Biochemist: How does an antibody grip a surface where exposed hydrophobic side chains lie among acidic ones? It has to cover the greasy parts without burying charges unpaired.

Structural biologist: That is the problem posed by this site on a DUF2969 family protein from an unclassified Streptococcus. Every structure and binding effect we discuss is computed, not measured.

Biochemist: The target sequence is: MTKQEALEIIKNENLKVNWFNSHPVEENEMVIEQKEEFYNVYGTDERAAILGIVETFNSLSEALENLIYRARL

The starting antibody Fv is: VH: EVQLVESGGGLVQPGGSLRLSCAASGFDLRYQQMHWVRQAPGKGLEWVASIDVYYKYPSYADSVKGRFTISADTSKNTAYLQMNSLRAEDTAVYYCARREVITDSSGYYVSIFDYWGQGTLVTVSS VL: DIQMTQSPSSLSASVGDRVTITCRASQSIVILLAWYQQKPGKAPKLLIYSTSTLQSGVPSRFSGSRSGTDFTLTISSLQPEDFATYYCQQQFSGSKFTFGQGTKVEIK

Here is the predicted structure of the unmutated complex.
């Protein structure tokens, strides 16, 4: 999955995503961020705390697939 | 106190099926990721499967994909590994482990396997 | 998936020896590598994570280092309780946390 494909899905399905720190972390969203050469994906609860587990990827494509999967839930 | 207890191992013929259980206590399985790691006699560790229990997201090693199914029952605080179409090379001690994510001093999120069960032996033999 | 190639497969050493074990990743994992110790009949025990950070309760004679995709576990002065098998593990979710094949440290 490319960035363009992911952005189109996020827009068309109105998914609540914090795209690479485009805003401070908020409640009830999925976050994707980059730290050096790898990517973290996690969700937040109603207090903007991490919900579930942080997934770490060395592939942007895999990170984006995980982000979209979890954002749809 | 965190504990993981595997059960369900035994002797089974090739092509058979077996279901392993990993009973968790001391924490709520709902918000965790549970893993199965196996070790064939005299061999190294091999990661087998994981489940993100909250998001119901499973992952499998290529060697077991299509034959094994990982699941969890939060009402029993238990994870399961359903093993179908068993082969001799599946003979191993099967451990369940809890993945924990910590933040290291440099700000990385890092996965560790901090709690392991005692293991349960699966023998696939004629 | 990321392959972890560990060497040597086994070694013999005496108490007090300096022991080094290496692990090579098939592609970059940055610092995301852990080391585990396993004794016969027991589950693995975490020693080191993030290349060089010691888990609580692990003696300071254990250390880890990195050069590119090559990682090293060092035991500065081997003790009787250190005779065990050691495994490296890459710590990426997307690469399924693959282990090295192990290094057995035996008494000489």
């Amino acid at each position: 999955m490319t960035k363009q494909e992911a952005l189109e899905i996020i827009k068309n399905e109105n998914l609540k995503v914090n795209w690479f720190n485009s805003h401070p972390v908020e409640e009830n969203e999925m976050v994707i961020e980059q730290k050096e050469e790898f990517y973290n994906v996690y969700g937040t609860d109603e207090r903007a705390a991490i919900l579930g587990i942080v997934e770490t990827f060395n592939s942007l494509s895999e990170a984006l697939e995980n982000l979209i999967y979890r954002a749809r839930l | 106190e965190v504990q993981l207890v595997e059960s369900g191992g035994g002797l089974v013929q090739p092509g058979g099926s077996l279901r392993l259980s990993c009973a968790a206590s001391g924490f709520d399985l709902r918000y965790q990721q549970m893993h199965w790691v196996r070790q064939a006699p005299g061999k190294g560790l091999e990661w087998v499967a994981s489940i993100d229990v909250y998001y119901k997201y499973p992952s499998y090693a290529d060697s077991v994909k299509g034959r094994f199914t990982i699941s969890a029952d939060t009402s029993k605080n238990t994870a399961y590994l359903q093993m179908n179409s068993l082969r001799a090379e599946d003979t191993a001690v099967y451990y369940c482990a809890r993945r924990e994510v910590i933040t290291d001093s440099s700000g990385y999120y890092v996965s560790i396997f901090d709690y392991w069960g005692q293991g349960t032996l699966v023998t696939v033999s004629s | 998936d990321i392959q972890m190639t560990q060497s040597p497969s086994s070694l013999s050493a005496s108490v007090g020896d300096r022991v080094t074990i290496t692990c090579r990743a098939s592609q970059s994992i940055v610092i995301l590598l852990a080391w585990y110790q396993q004794k016969p009949g027991k589950a693995p025990k975490l020693l080191i994570y993030s290349t060089s950070t010691l888990q609580s309760g692990v003696p300071s004679r254990f250390s880890g280092s990195r050069s590119g995709t090559d990682f090293t576990l060092t035991i500065s002065s081997l003790q009787p309780e250190d005779f065990a098998t050691y495994y490296c593990q890459q710590q990426f979710s997307g690469s399924k946390f693959t282990f090295g094949q192990g290094t057995k440290v035996e008494i000489k």

Numbering runs sequentially along each chain. Binder residues carry HC or LC, for heavy or light chain, and unprefixed residues are the target's. How does the Fv sit?

Structural biologist: The HC loops cover L51, I53 and V54 and reach the helix bearing Y69. HC R99 forms a salt bridge with E55, while the LC meets F38 and the strand around T56. Each mutant is built on, and compared with, the best design so far.

Biochemist: What does HC R99K + HC Y109F do?

Structural biologist: Predicted affinity holds level, so the starting design stays. In CDR-H3, lysine keeps the E55 salt bridge and I53 packing, though not the hydrogen bond to the V54 backbone. Phenylalanine still covers N40, I50 and V54. Charge and ring apparently suffice.

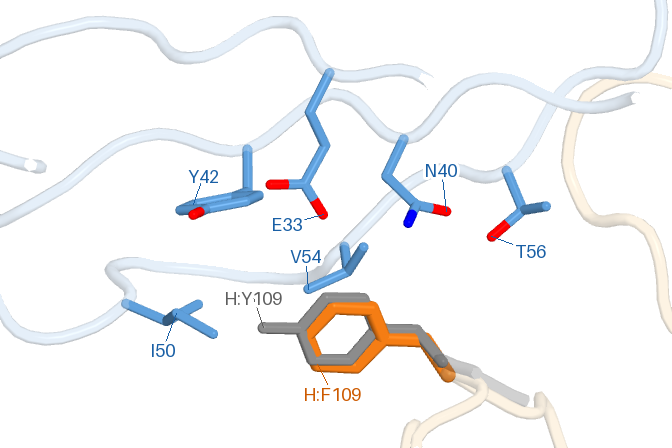
HC Y109F near N40, I50 and V54, with the old side chain gray, the new one orange and target residues blue. Dashes in these pictures mark polar contacts in a single prediction; some don't hold up in repeat predictions, and the text doesn't count them.

Biochemist: And HC Y31F + HC Y54I + HC Y57R + LC S95Y?

Structural biologist: Predicted affinity falls. HC F31 in CDR-H1 leaves L51, while HC I54 and HC R57 in CDR-H2 keep L51 and Y69, respectively. LC Y95 in CDR-L3 adds hydrogen bonds to N58 and E62, but LC S28 loses its bond to E37. No single swap can be blamed.

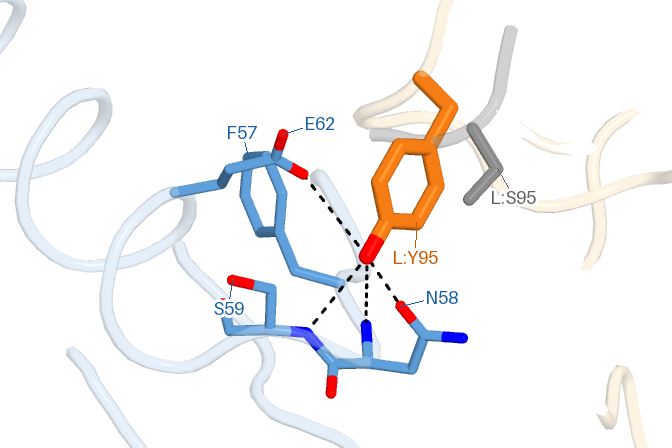
LC S95Y beside N58 and E62.

Biochemist: What about HC Y57L + HC V101M?

Structural biologist: A predicted gain, making this the best design so far. Leucine takes over the packing against Y69, and methionine, in CDR-H3, that against I53 and V54. HC Q33 comes off I53. The longer, flexible methionine may fit this hydrophobic patch better, though the partners are unchanged and the swaps come together.

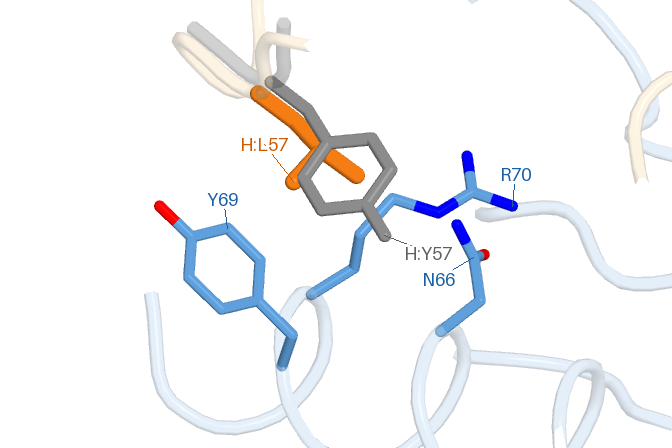
HC Y57L with N66, Y69 and R70.

Biochemist: Next, HC Y31N + HC Y54F + HC Y109P + LC S95G?

Structural biologist: The calculation disfavors it. HC N31 only grazes L51, and HC P109 keeps V54 but gives up N40 and I50. HC F54 still lies against L51, and LC G95 drops a faint N58 contact. Thinner hydrophobic cover is a plausible cause.

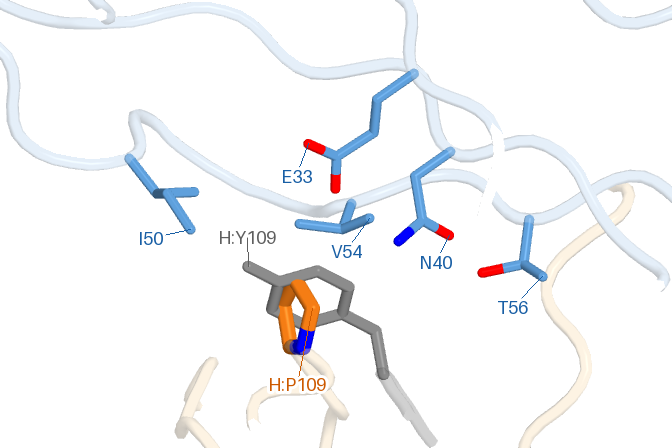
HC Y109P near N40, I50 and V54.

Biochemist: How does HC L57Y + LC I31G fare?

Structural biologist: Predicted affinity is essentially unchanged, and neither swap is kept. The restored tyrosine rests on Y69 as leucine does, and LC position 31, in CDR-L1, has no lasting contact either way. That hints that methionine drives the earlier gain.

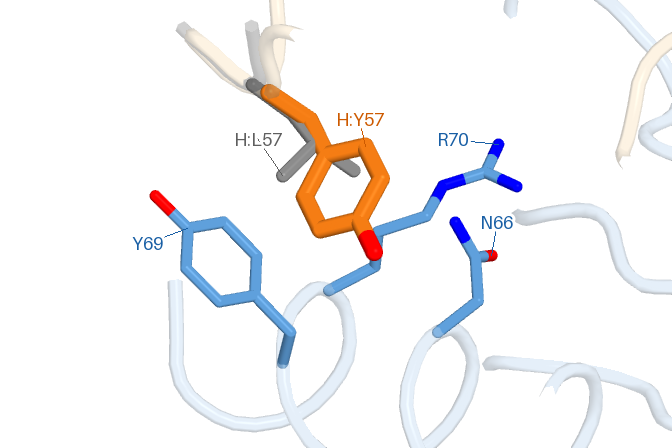
HC L57Y facing Y69.

Biochemist: And HC R99E + HC M101V + HC Y109G + LC L33V?

Structural biologist: A large predicted loss, with no reliable pose to read contacts from. Glutamate would put a negative charge by E55, and valine and glycine would offer V54 less cover, but that is inference. The original LC L33 has no stable target contact.

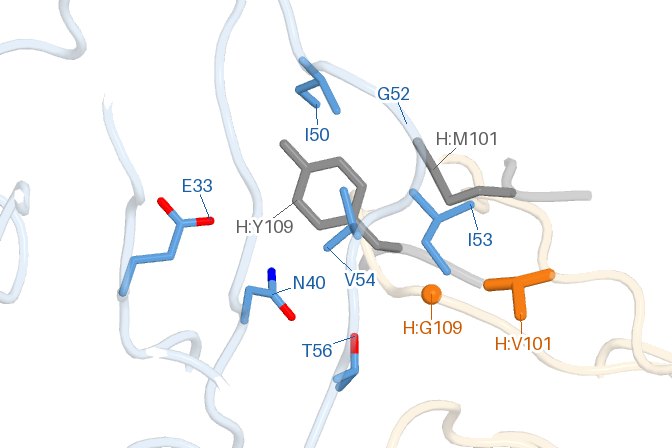
HC Y109G and HC M101V around I50, I53 and V54.

Biochemist: What happens with HC L57V + HC R99Y?

Structural biologist: Predicted affinity drops. HC V57 touches Y69 and R70, and HC D52 gains a salt bridge with R70. HC Y99 keeps I53 but loses the E55 salt bridge and the V54 hydrogen bond. A ring seems a poor substitute for the charge.

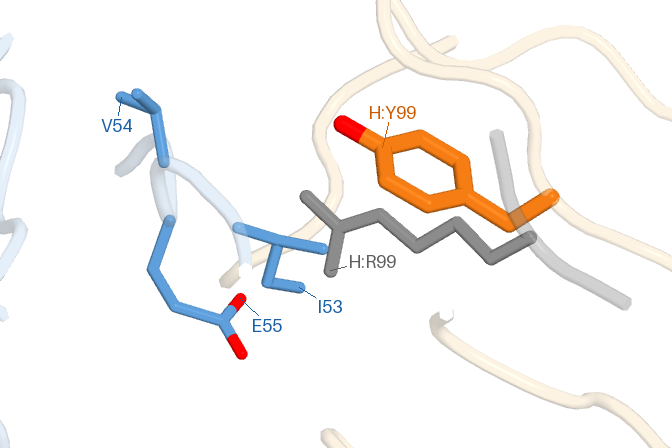
HC R99Y beside I53, V54 and E55.

Biochemist: And HC M101I + LC S95H?

Structural biologist: This pair is disfavored by the calculation. Histidine adds a hydrogen bond to N58, but isoleucine holds only V54, and LC V30 slips off F38. A shorter, branched side chain may span I53 and V54 less well than methionine.

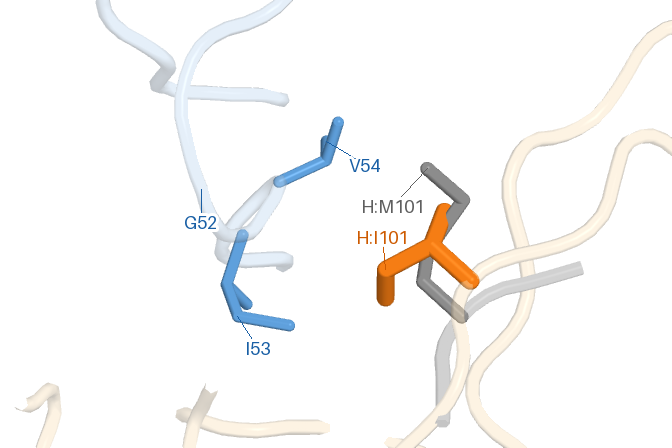
HC M101I by I53 and V54.

Biochemist: What of HC R99P + HC Y108R?

Structural biologist: A predicted loss, and the pose shifts. Proline gives up I53, V54 and E55. In CDR-H3, HC R108 forms a salt bridge with E36 but lacks the tyrosine's packing on K35 and F38. An exposed ion pair probably cannot repay those losses.

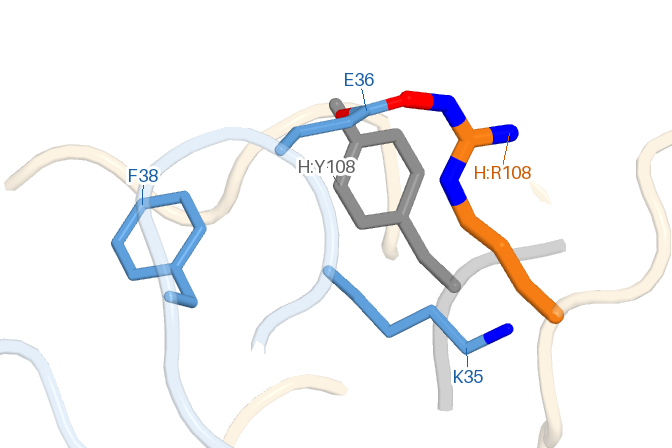
HC Y108R with K35, E36 and F38.

Biochemist: How about LC Q91K + LC S93T?

Structural biologist: Predicted affinity rises, and both CDR-L3 swaps are carried forward. Lysine brushes E55 and T56, where glutamine has no steady contact. Threonine trades serine's bonds with E55 and T56 for packing on F57 and N58 and a bond to the N58 backbone. HC D52 is also no longer close to E55. The electrostatics there may improve, though neither swap is isolated.

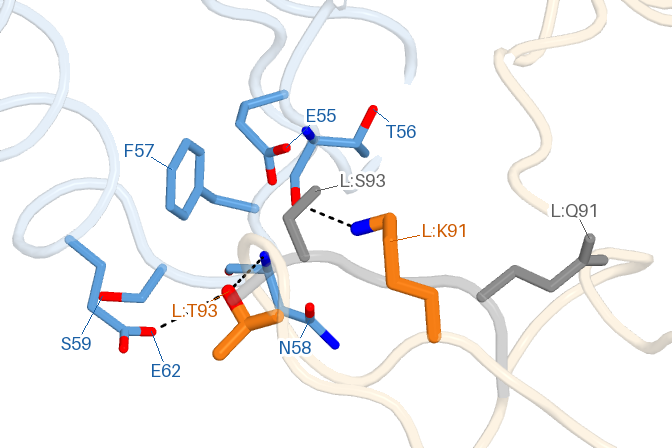
LC S93T and LC Q91K near E55, T56, F57 and N58.

Biochemist: And HC I102L + LC I31G + LC F92N + LC T93S?

Structural biologist: The calculation favors it, so it becomes the best design so far. HC position 102 and LC position 31 stay out of contact. LC F92 has already left the target, and asparagine just skims T56. LC S93 hydrogen-bonds to N58 and E62, while LC K91 gains a bond to T56 and LC S95 one to E55. This richer polar network may explain the gain.

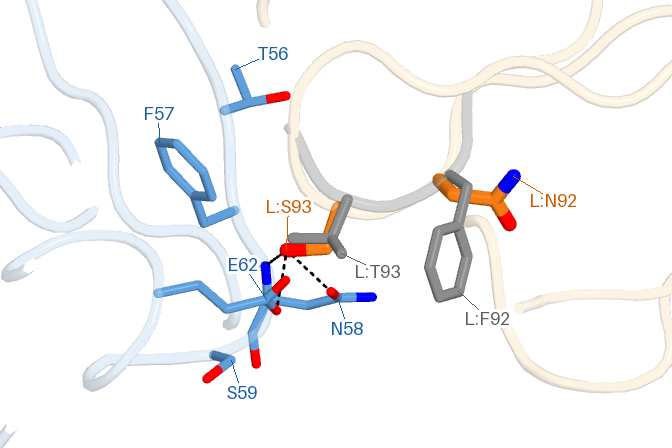
LC T93S and LC F92N near T56, N58 and E62.

Biochemist: What does HC Y54D + HC L57V give?

Structural biologist: A fall in predicted affinity. Valine keeps Y69, but aspartate hardly reaches L51. A small, charged group is presumably a poor replacement for a ring against leucine.

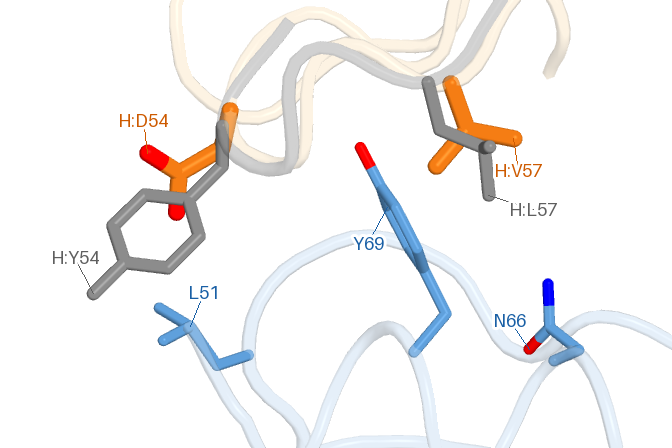
HC L57V and HC Y54D with Y69 and L51.

Biochemist: And HC D52Y + HC Y55H + HC G107I + HC Y108K?

Structural biologist: Predicted affinity falls sharply, and no pose is dependable. Beforehand, HC Y55 in CDR-H2 lies against M30, L51, R70 and L73, and HC Y108 against K35, E36 and F38. Both probably need a large ring. The other swaps add bulk where R70 and K35 are only lightly touched, which could cause crowding.

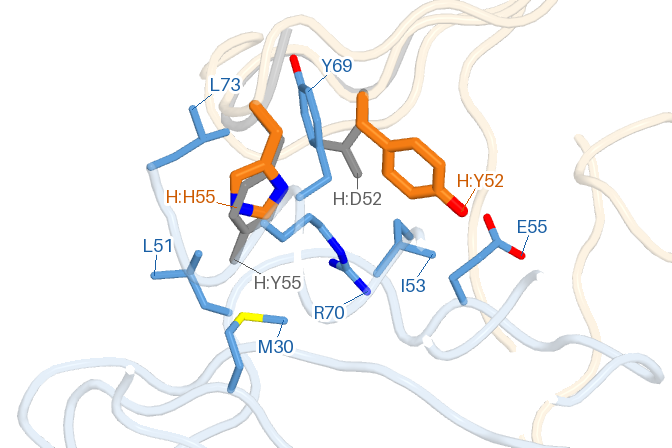
HC Y55H and HC D52Y, laid onto the earlier design's pose, near M30, L51, R70 and L73.

Biochemist: What about HC L57F + HC M101V + HC S106G + HC Y109E?

Structural biologist: The calculation disfavors this mutant. HC F57 adds N66 to its Y69 contact, but HC V101 loses V54 and HC G106 loses the backbone bond to K35. HC E109 bonds to T56, yet abandons N40 and V54 and sits near E55, which likely repels it.

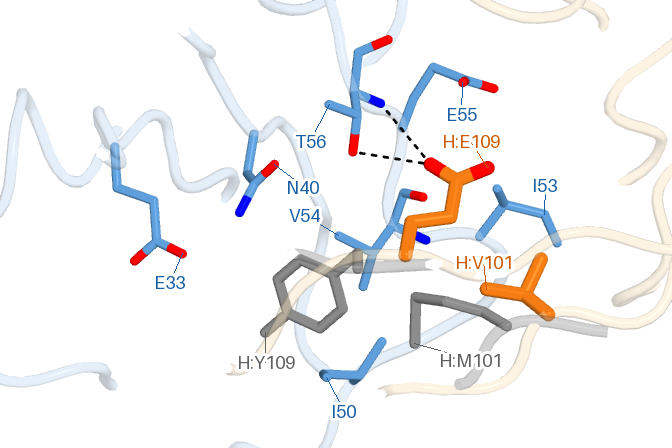
HC Y109E and HC M101V around N40, I53, V54 and E55.

Biochemist: And HC Q33H + HC Y54R + HC Y55K + HC Y108E?

Structural biologist: A steep predicted loss, without a trustworthy pose. HC Q33 has only glancing contacts with I53 and E55 to lose. The tyrosines, however, cover L51, M30, L73 and F38, and charged replacements would be expected to suit those surfaces badly.

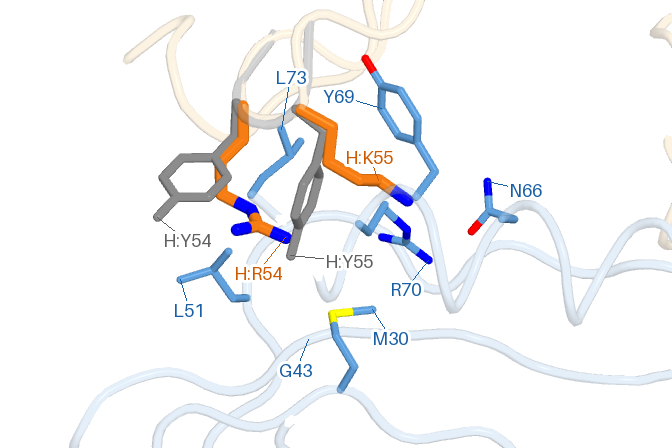
HC Y55K and HC Y54R, laid onto the earlier design's pose, near M30, L51, R70 and L73.

Biochemist: How does HC R99N + HC G107D do?

Structural biologist: Predicted affinity goes down. Asparagine scarcely reaches I53 and loses the E55 salt bridge, and LC K91 loses its own bridge to E55 too. Aspartate, like glycine, merely grazes K35. Leaving E55 without its positive partners is the likely cost.

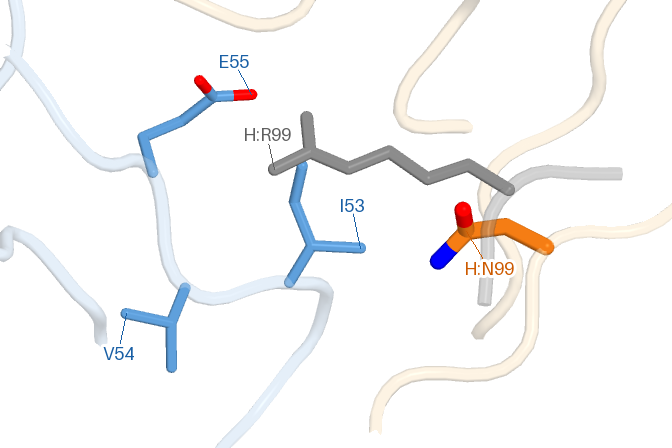
HC R99N by I53, V54 and E55.

Biochemist: Which design is best overall?

Structural biologist: The one with HC Y57L + HC V101M + HC I102L + LC I31G + LC Q91K + LC F92N. Its predicted affinity is far above the starting design's, and its interface is modelled with confidence.

Its sequence is: VH: EVQLVESGGGLVQPGGSLRLSCAASGFDLRYQQMHWVRQAPGKGLEWVASIDVYYKLPSYADSVKGRFTISADTSKNTAYLQMNSLRAEDTAVYYCARREMLTDSSGYYVSIFDYWGQGTLVTVSS VL: DIQMTQSPSSLSASVGDRVTITCRASQSIVGLLAWYQQKPGKAPKLLIYSTSTLQSGVPSRFSGSRSGTDFTLTISSLQPEDFATYYCQQKNSGSKFTFGQGTKVEIK

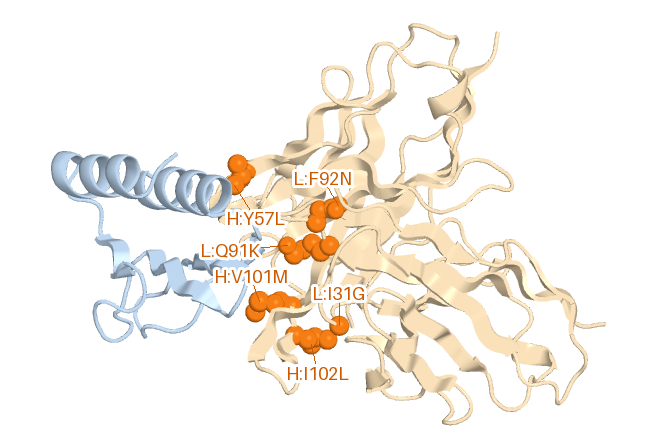
The final complex, with the target pale blue, the binder pale orange and side chains that differ from the start as orange spheres.

Biochemist: So what does this target want from a binder?

Structural biologist: The predictions favor positive charge by E55, from arginine or lysine at HC 99 and lysine at LC 91. They favor hydrophobic cover around it: methionine at HC 101 on I53 and V54, an aromatic ring at HC 109, and leucine or tyrosine at HC 57 on Y69. The best design also keeps tyrosines at HC 31, 54 and 55 around L51 and at HC 108 on F38, with small residues at LC 93 to 95 bonding to E55, T56, N58 and E62.

They disfavor new acids near E55, losing the charge at HC 99, and trading those rings for small or charged side chains. Since the swaps come in groups, these patterns are firmer than the verdict on any one residue.